Target, the core-binding domain of the tyrosine recombinase XerA from Thermococcus onnurineus: EAINEVIEEYETYLDLEGKSPNTIRMYSYYVRRYLEGGGELKARSALRFLAKLRREGYSNKSLNLVVQALRSYFRFEG

Starting design, a 72-residue minibinder: NNFDEEDYEPANGNALYAGDPELAREMAEAAAEEIEYLKSLVKTSESEEDVEDYKATIVALKDIRKGYPLGQ

Predicted complex (target, then binder):
């Protein structure tokens, strides 16, 4: 739907920047989860999402990856 | 450049934003603001389930903040 259209555009953006298929897959997965949960283009919204993942047992290394994905998405929307 | 940019993985392993100190400060400030907001909800909410959720979120945010040596 609307989120699907944004994700397709975001994946195209990542591909044009030369990101690998694995990176595109991982970034779009977390950005999709973020948007489906009502995530906004704001730091507090991102932190609530990170806290949710931490409660699910995500490691610091995994949260760093998610932070990188959200920063990339915020630049795309920017 | 590509997906494997090592400058996003901090050398100390716990610093989530060590490669961009301005962003780290902004995120640390946002986390502190969110923690204080959630504390206020804990004090005023009548829902035991919501209060438990707020408290768990505060714990998670404090744990995430340990990754900001530049922000604390």
């Amino acid at each position: 739907e609307a989120i699907n259209e944004v994700i397709e555009e975001y994946e195209t953006y990542l591909d044009l920047e030369g990101k690998s298929p694995n990176t595109i897959r991982m970034y779009s997965y977390y950005v999709r989860r973020y948007l489906e949960g009502g995530g906004e283009l704001k730091a507090r919204s991102a932190l609530r999402f990170l806290a949710k993942l931490r409660r699910e047992g995500y490691s610091n290394k995994s949260l760093n990856l998610v932070v990188q994905a959200l920063r990339s998405y915020f630049r795309f929307e920017g | 450049n590509n997906f494997d940019e090592e400058d996003y993985e901090p050398a100390n392993g716990n610093a989530l934003y060590a490669g961009d100190p301005e962003l780290a400060r902004e995120m640390a400030e946002a986390a502190a603001e969110e923690i204080e907001y959630l504390k206020s909800l804990v004090k005023t909410s009548e829902s035991e389930e919501d209060v438990e959720d707020y408290k768990a979120t505060i714990v998670a945010l404090k744990d995430i903040r340990k990754g900001y040596p530049l922000g604390q």

The site is mostly helical. The target's A43, L47, L50, A51, L63 and V67 offer a nonpolar surface, accompanied by the positive charges of R44, R48, R54, R55 and R71. The binder meets it with two helices and the loop that precedes them. Every structure and binding outcome here comes from computation, not experiment. Each design is built on and compared with the incumbent, the best design so far.

## Design 1: E9S

Q: Would E9S be predicted to mature affinity?

A: No, predicted affinity stays flat. The binder's loop residue E9 only grazes the target's K61, and serine makes no lasting contact, so little seems to be at stake. The mutation is not kept.

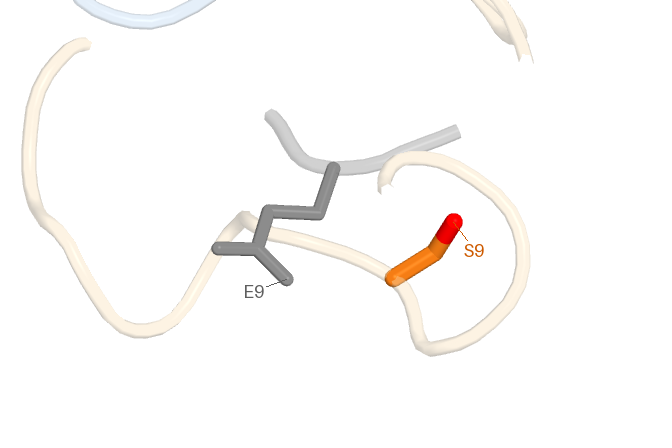
E9S, with the old binder laid onto the new pose and no target residue near enough to draw; close-ups show old side chains in gray, new ones in orange and target residues in blue. Dashes in these pictures mark polar contacts in a single prediction; the text follows the consensus of the predictions, so the two can differ.

## Design 2: N14Y, L23Y, L61F, Y68I

Q: Does the N14Y, L23Y, L61F, Y68I variant lose predicted affinity?

A: Yes, predicted affinity is lost, and the incumbent stays. Beforehand, binder L23 rests against the target's R71 and binder L61 against its L47 and A51, while the other two make only light contact. The variant cannot be placed reliably. Larger rings may crowd the interface, but no single mutation can be blamed.

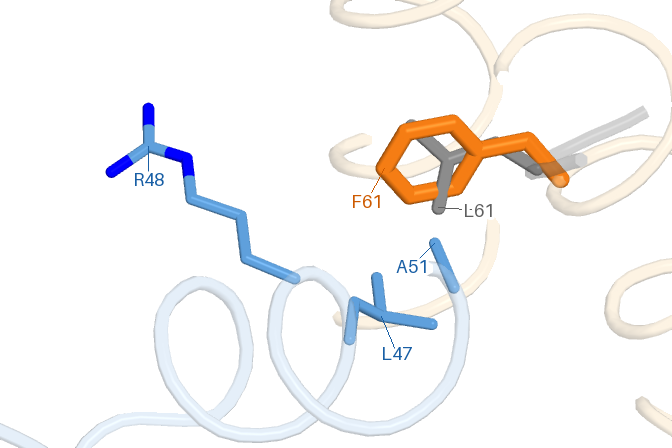
L61F, with target residues L47, R48 and A51.

## Design 3: Y17G

Q: Is the Y17G variant's predicted binding stronger or weaker?

A: Neither; about equal, so Y17 stays. This loop tyrosine lies against the target's V67, whereas glycine just brushes its N64. The binder shifts and brings its E9 against the target's Q68, which may offset the lost packing.

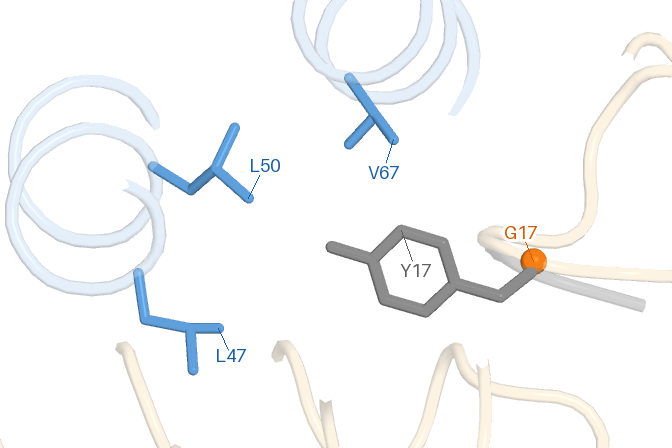
Y17G, with target residues L47, L50 and V67.

## Design 4: Y37K

Q: Would Y37K count as an affinity-maturing change in the predictions?

A: No, it erodes predicted affinity and is dropped. Y37, in binder helix 1, hardly reaches the target's R44, and the lysine variant has no dependable pose. So faint a contact explains little, though a positive charge near arginine may be unfavorable.

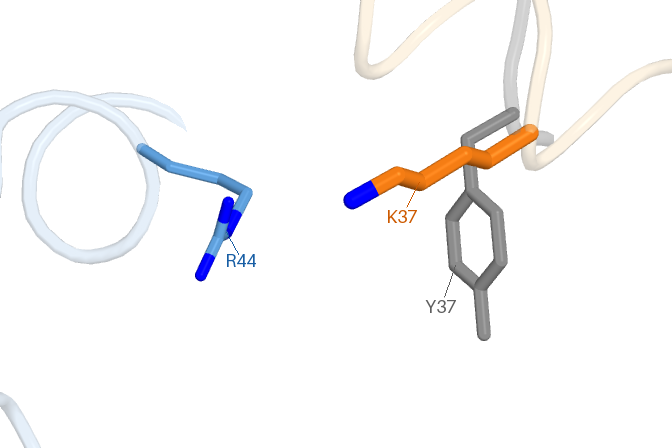
Y37K, with target residue R44.

## Design 5: Y37F, D53F, L61G, D63G

Q: Is the Y37F, D53F, L61G, D63G variant expected to lose affinity?

A: Yes, the predicted loss is large, and the incumbent stands. Besides altering Y37, the set removes helix 2's salt bridges, from D53 to the target's R55 and from D63 to its R54, and the leucine covering its L47 and A51. Glycines may also loosen the helix. No reliable pose emerges, and these effects cannot be separated.

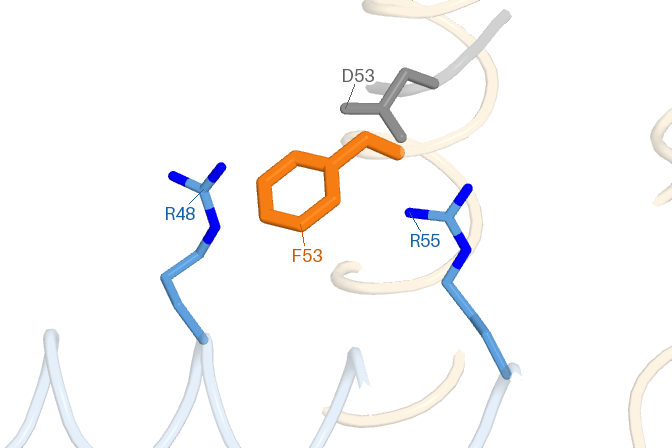
D53F, with the variant laid onto the earlier pose beside target residues R48 and R55.

## Design 6: E26I, K62R, Y68F, L70K

Q: Which word fits predicted binding with E26I, K62R, Y68F and L70K: stronger or weaker?

A: Stronger, and all four enter the new incumbent. None of the new side chains, at 26 in helix 1 and the rest in helix 2, touches the target steadily, and position 68 loses its faint contact with the target's L47. Binder A30, however, gains packing against the target's R44 and L47. The helices may settle differently, but no one mutation can take the credit.

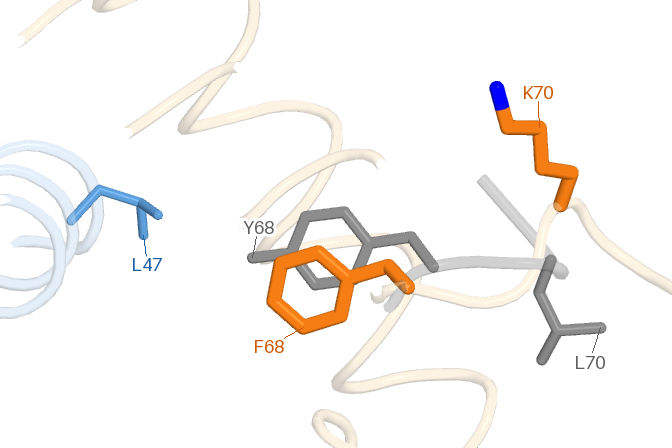
Y68F and L70K, with target residue L47.

## Design 7: P69L

Q: Would P69L be expected to mature affinity?

A: Yes, predicted affinity rises greatly, making this the incumbent. Neither residue at this position late in helix 2 holds a target contact, but the neighboring binder F68 now packs against the target's L50. Proline lacks the backbone hydrogen that helices use for hydrogen bonding, so leucine plausibly steadies the helix end and positions the ring.

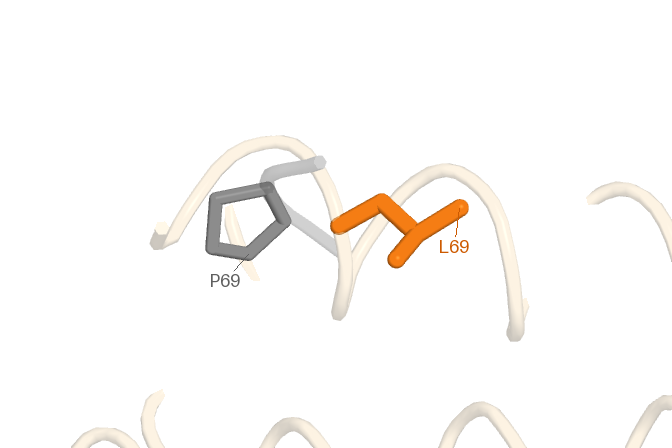
P69L, with no target residue near enough to draw.

## Design 8: N14D

Q: Does the N14D variant lose affinity in the predictions?

A: No, predicted affinity is preserved, and the incumbent is unchanged. Either residue at this loop position makes a backbone hydrogen bond with the target's N60, which may be why the side chain's charge matters little.

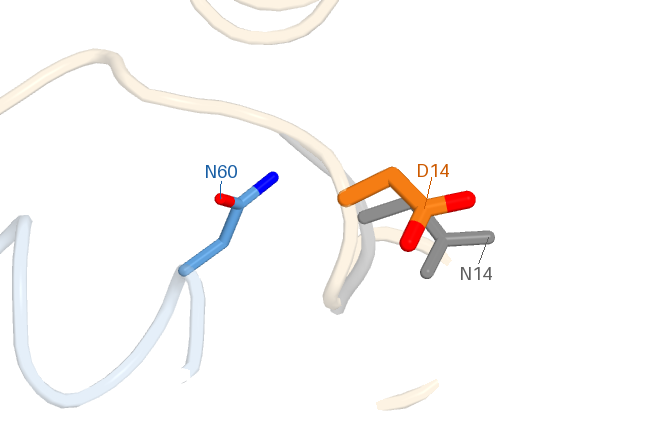
N14D, with target residue N60.

## Design 9: D63E

Q: Pick the word for the D63E variant's modelled binding: stronger or weaker?

A: Neither; about equal, so D63 stays. Both acids form a salt bridge from helix 2 to the target's R54, although binder I64 loses its contact with the target's L63. Charge appears to matter more here than length.

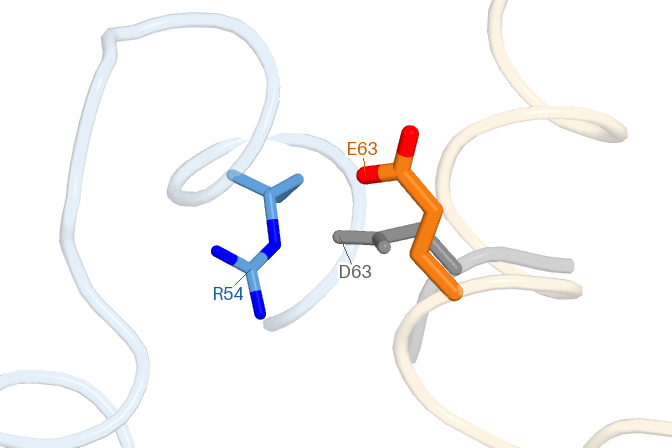
D63E, with target residue R54.

## Design 10: E34Q

Q: Is E34Q predicted to be an affinity-maturing change?

A: No, it erodes computed affinity and is set aside. E34 in helix 1 forms salt bridges with the target's R44 and R48, whereas glutamine only skims them and nearby L47. Binder A30 and L38 also lose packing. Because glutamine is similar in size but neutral, the charge probably anchors this helix.

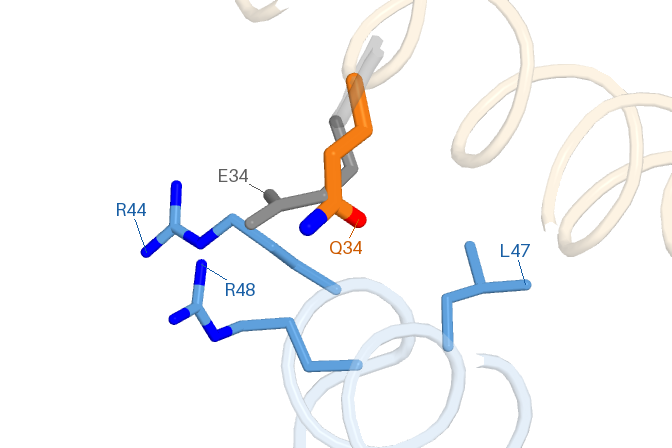
E34Q, with target residues R44, L47 and R48.

## Design 11: D4E, Y8F, D63P, F68S

Q: Does the D4E, Y8F, D63P, F68S variant lose computed affinity?

A: Yes, a great deal, and none of the mutations is kept. In the incumbent's loop, D4 hydrogen-bonds to the target's T23 and Y8 grazes its N64 and Q68. In helix 2, D63 pairs with the target's R54 and F68 covers its L50. The variant's placement is uncertain. A proline in the helix, a lost charge and a lost ring could each contribute.

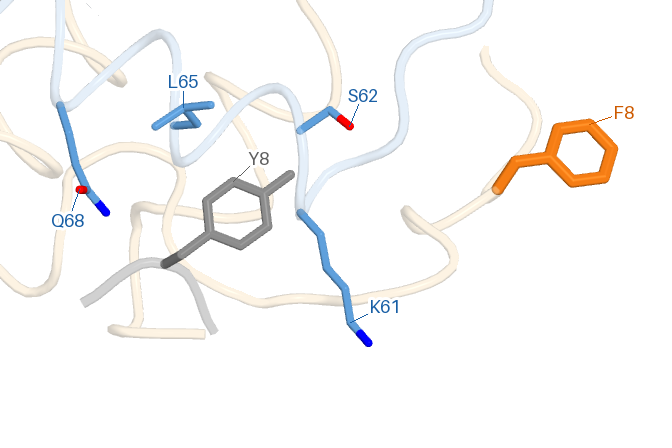
Y8F, with the variant laid onto the earlier pose beside target residues K61, S62, L65 and Q68.

## Design 12: D53K

Q: Is binding predicted to be stronger or weaker with D53K?

A: Weaker, so the incumbent holds. The salt bridge from helix 2 to the target's R55 gives way to a glancing contact between like charges. The binder shifts, its L38 leaving the target's R48 and its A60 leaving R55. The bridge seems to help seat the binder.

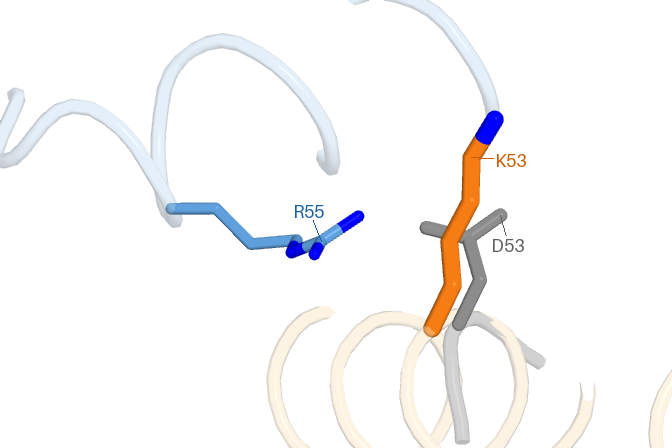
D53K, with target residue R55.

## Design 13: D53P

Q: Would D53P mature the modelled affinity?

A: No, it erodes predicted affinity, and D53 remains. Proline scarcely meets the target's R55, and binder L38 again parts from the target's R48. Proline may strain the helix, but the missing salt bridge is the simplest explanation that also fits lysine.

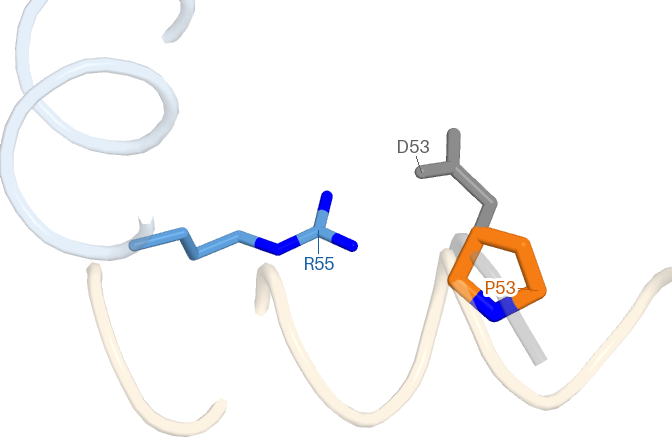
D53P, with target residue R55.

## Design 14: F68Q

Q: Is the F68Q variant predicted to lose affinity?

A: Yes, predicted affinity falls sharply, and F68 is retained. The binder's ring sits against the target's L50, and with glutamine no trustworthy pose is found. A polar amide is probably a poor match for this nonpolar patch.

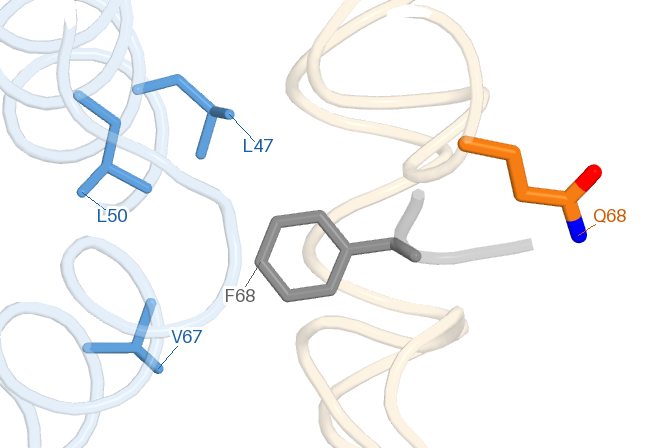
F68Q, with the variant laid onto the earlier pose beside target residues L47, L50 and V67.

## Design 15: F68W

Q: Which describes the F68W variant's predicted binding: stronger or weaker?

A: Weaker, and it is not kept. Tryptophan reaches the target's L47 as well as L50, and binder Y37 gains packing against the target's R44. Yet binder A30 loses the target's A43 and L47, and binder I64 loses A51. The bigger ring may wedge other parts of the interface apart.

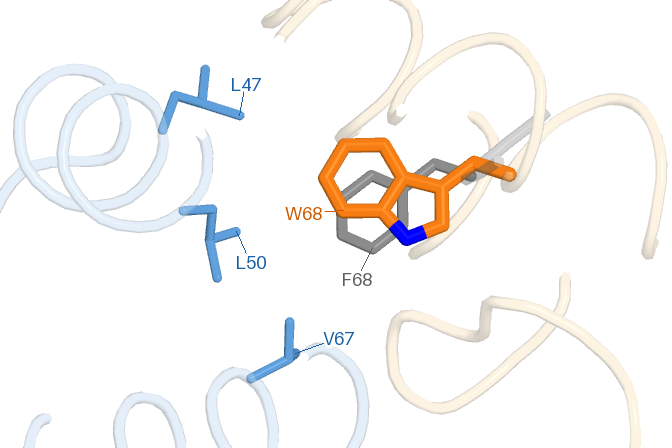
F68W, with target residues L47, L50 and V67.

## Design 16: Y17G

Q: On the present incumbent, would Y17G be predicted to mature affinity?

A: Yes, it matures predicted affinity and joins the incumbent. Here the loop tyrosine lies against the target's N64 and Q68, rather than V67 as in the starting design. Glycine gives up that packing but keeps the backbone hydrogen bond to N64. The contacts do not explain the gain, though glycine may let the loop relax. The same mutation makes no clear difference in design 3, so its effect depends on the surrounding sequence.

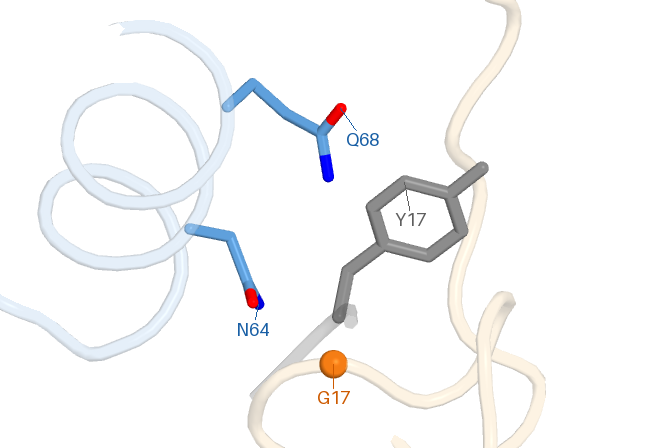
Y17G, with target residues N64 and Q68.

## Design 17: G19N

Q: Does the G19N variant lose modelled affinity?

A: No, predicted affinity is preserved, and the incumbent keeps G19. This loop glycine has no stable target contact, while asparagine brushes the target's Q68 and binder L16 gains packing against the target's N64. These additions seem too minor to matter.

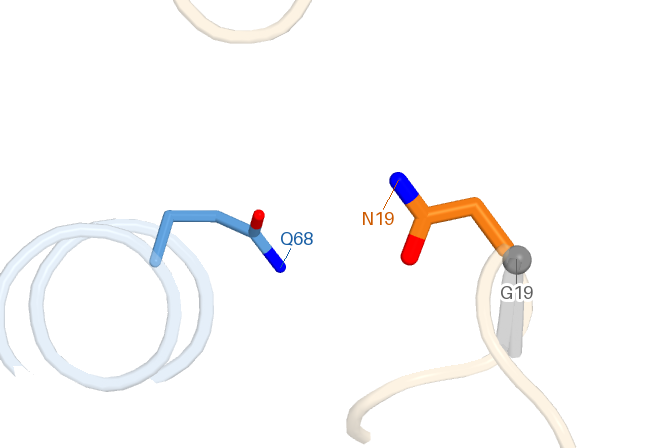
G19N, with target residue Q68.

## Design 18: E29K

Q: Is the E29K variant's computed binding stronger or weaker?

A: Neither; about equal, and E29 stays. Neither side chain at this helix 1 position engages the target steadily, which probably explains why charge reversal is tolerated. Binder L16 again gains contact with the target's N64, without a clear benefit.

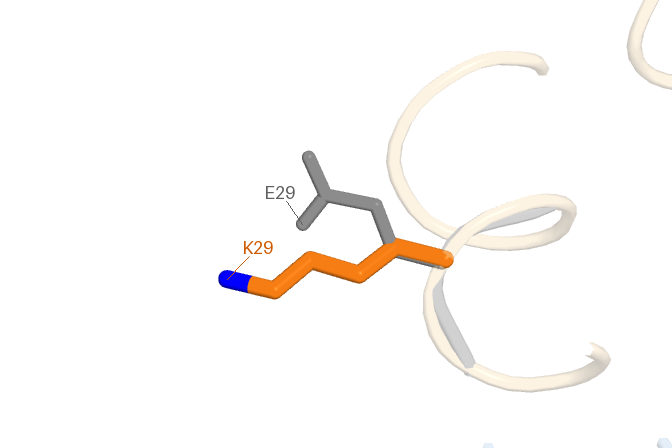
E29K, with no target residue near enough to draw.

## The final design

The best overall is design 16, which carries Y17G, E26I, K62R, Y68F, P69L and L70K. It is predicted to bind far better than the start, with a confidently modelled interface.

Final sequence: NNFDEEDYEPANGNALGAGDPELARIMAEAAAEEIEYLKSLVKTSESEEDVEDYKATIVALRDIRKGFLKGQ

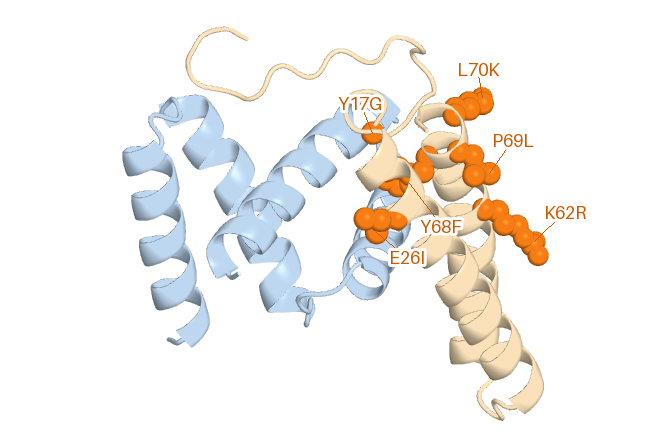
The final complex, with the target in pale blue, the binder in pale orange and side chains that differ from the start as orange spheres.

## What this target wants

The predictions favor acidic binder residues facing the target's arginines: E34 for R44 and R48, D53 for R55, D63 for R54 and D20 for R71. Single mutations support the need for an acid at 34 and 53, and either acid serves at 63. D20 is untested.

They also favor a close-fitting nonpolar center, where binder M27, A30, A31, A60, L61, I64 and F68 cover the surface around the target's L47, L50 and A51. Phenylalanine suits binder position 68 better than glutamine or tryptophan, and leucine at 69 does far better than proline. The binder's loop holds the target's N60 and N64 largely through backbone hydrogen bonds, with glycine favored at 17 once the helix mutations are in place.

The predictions argue against removing the acids at binder positions 34 and 53, placing lysine at 37 near the target's R44, putting proline in helix 2, and using a polar or oversized side chain at 68.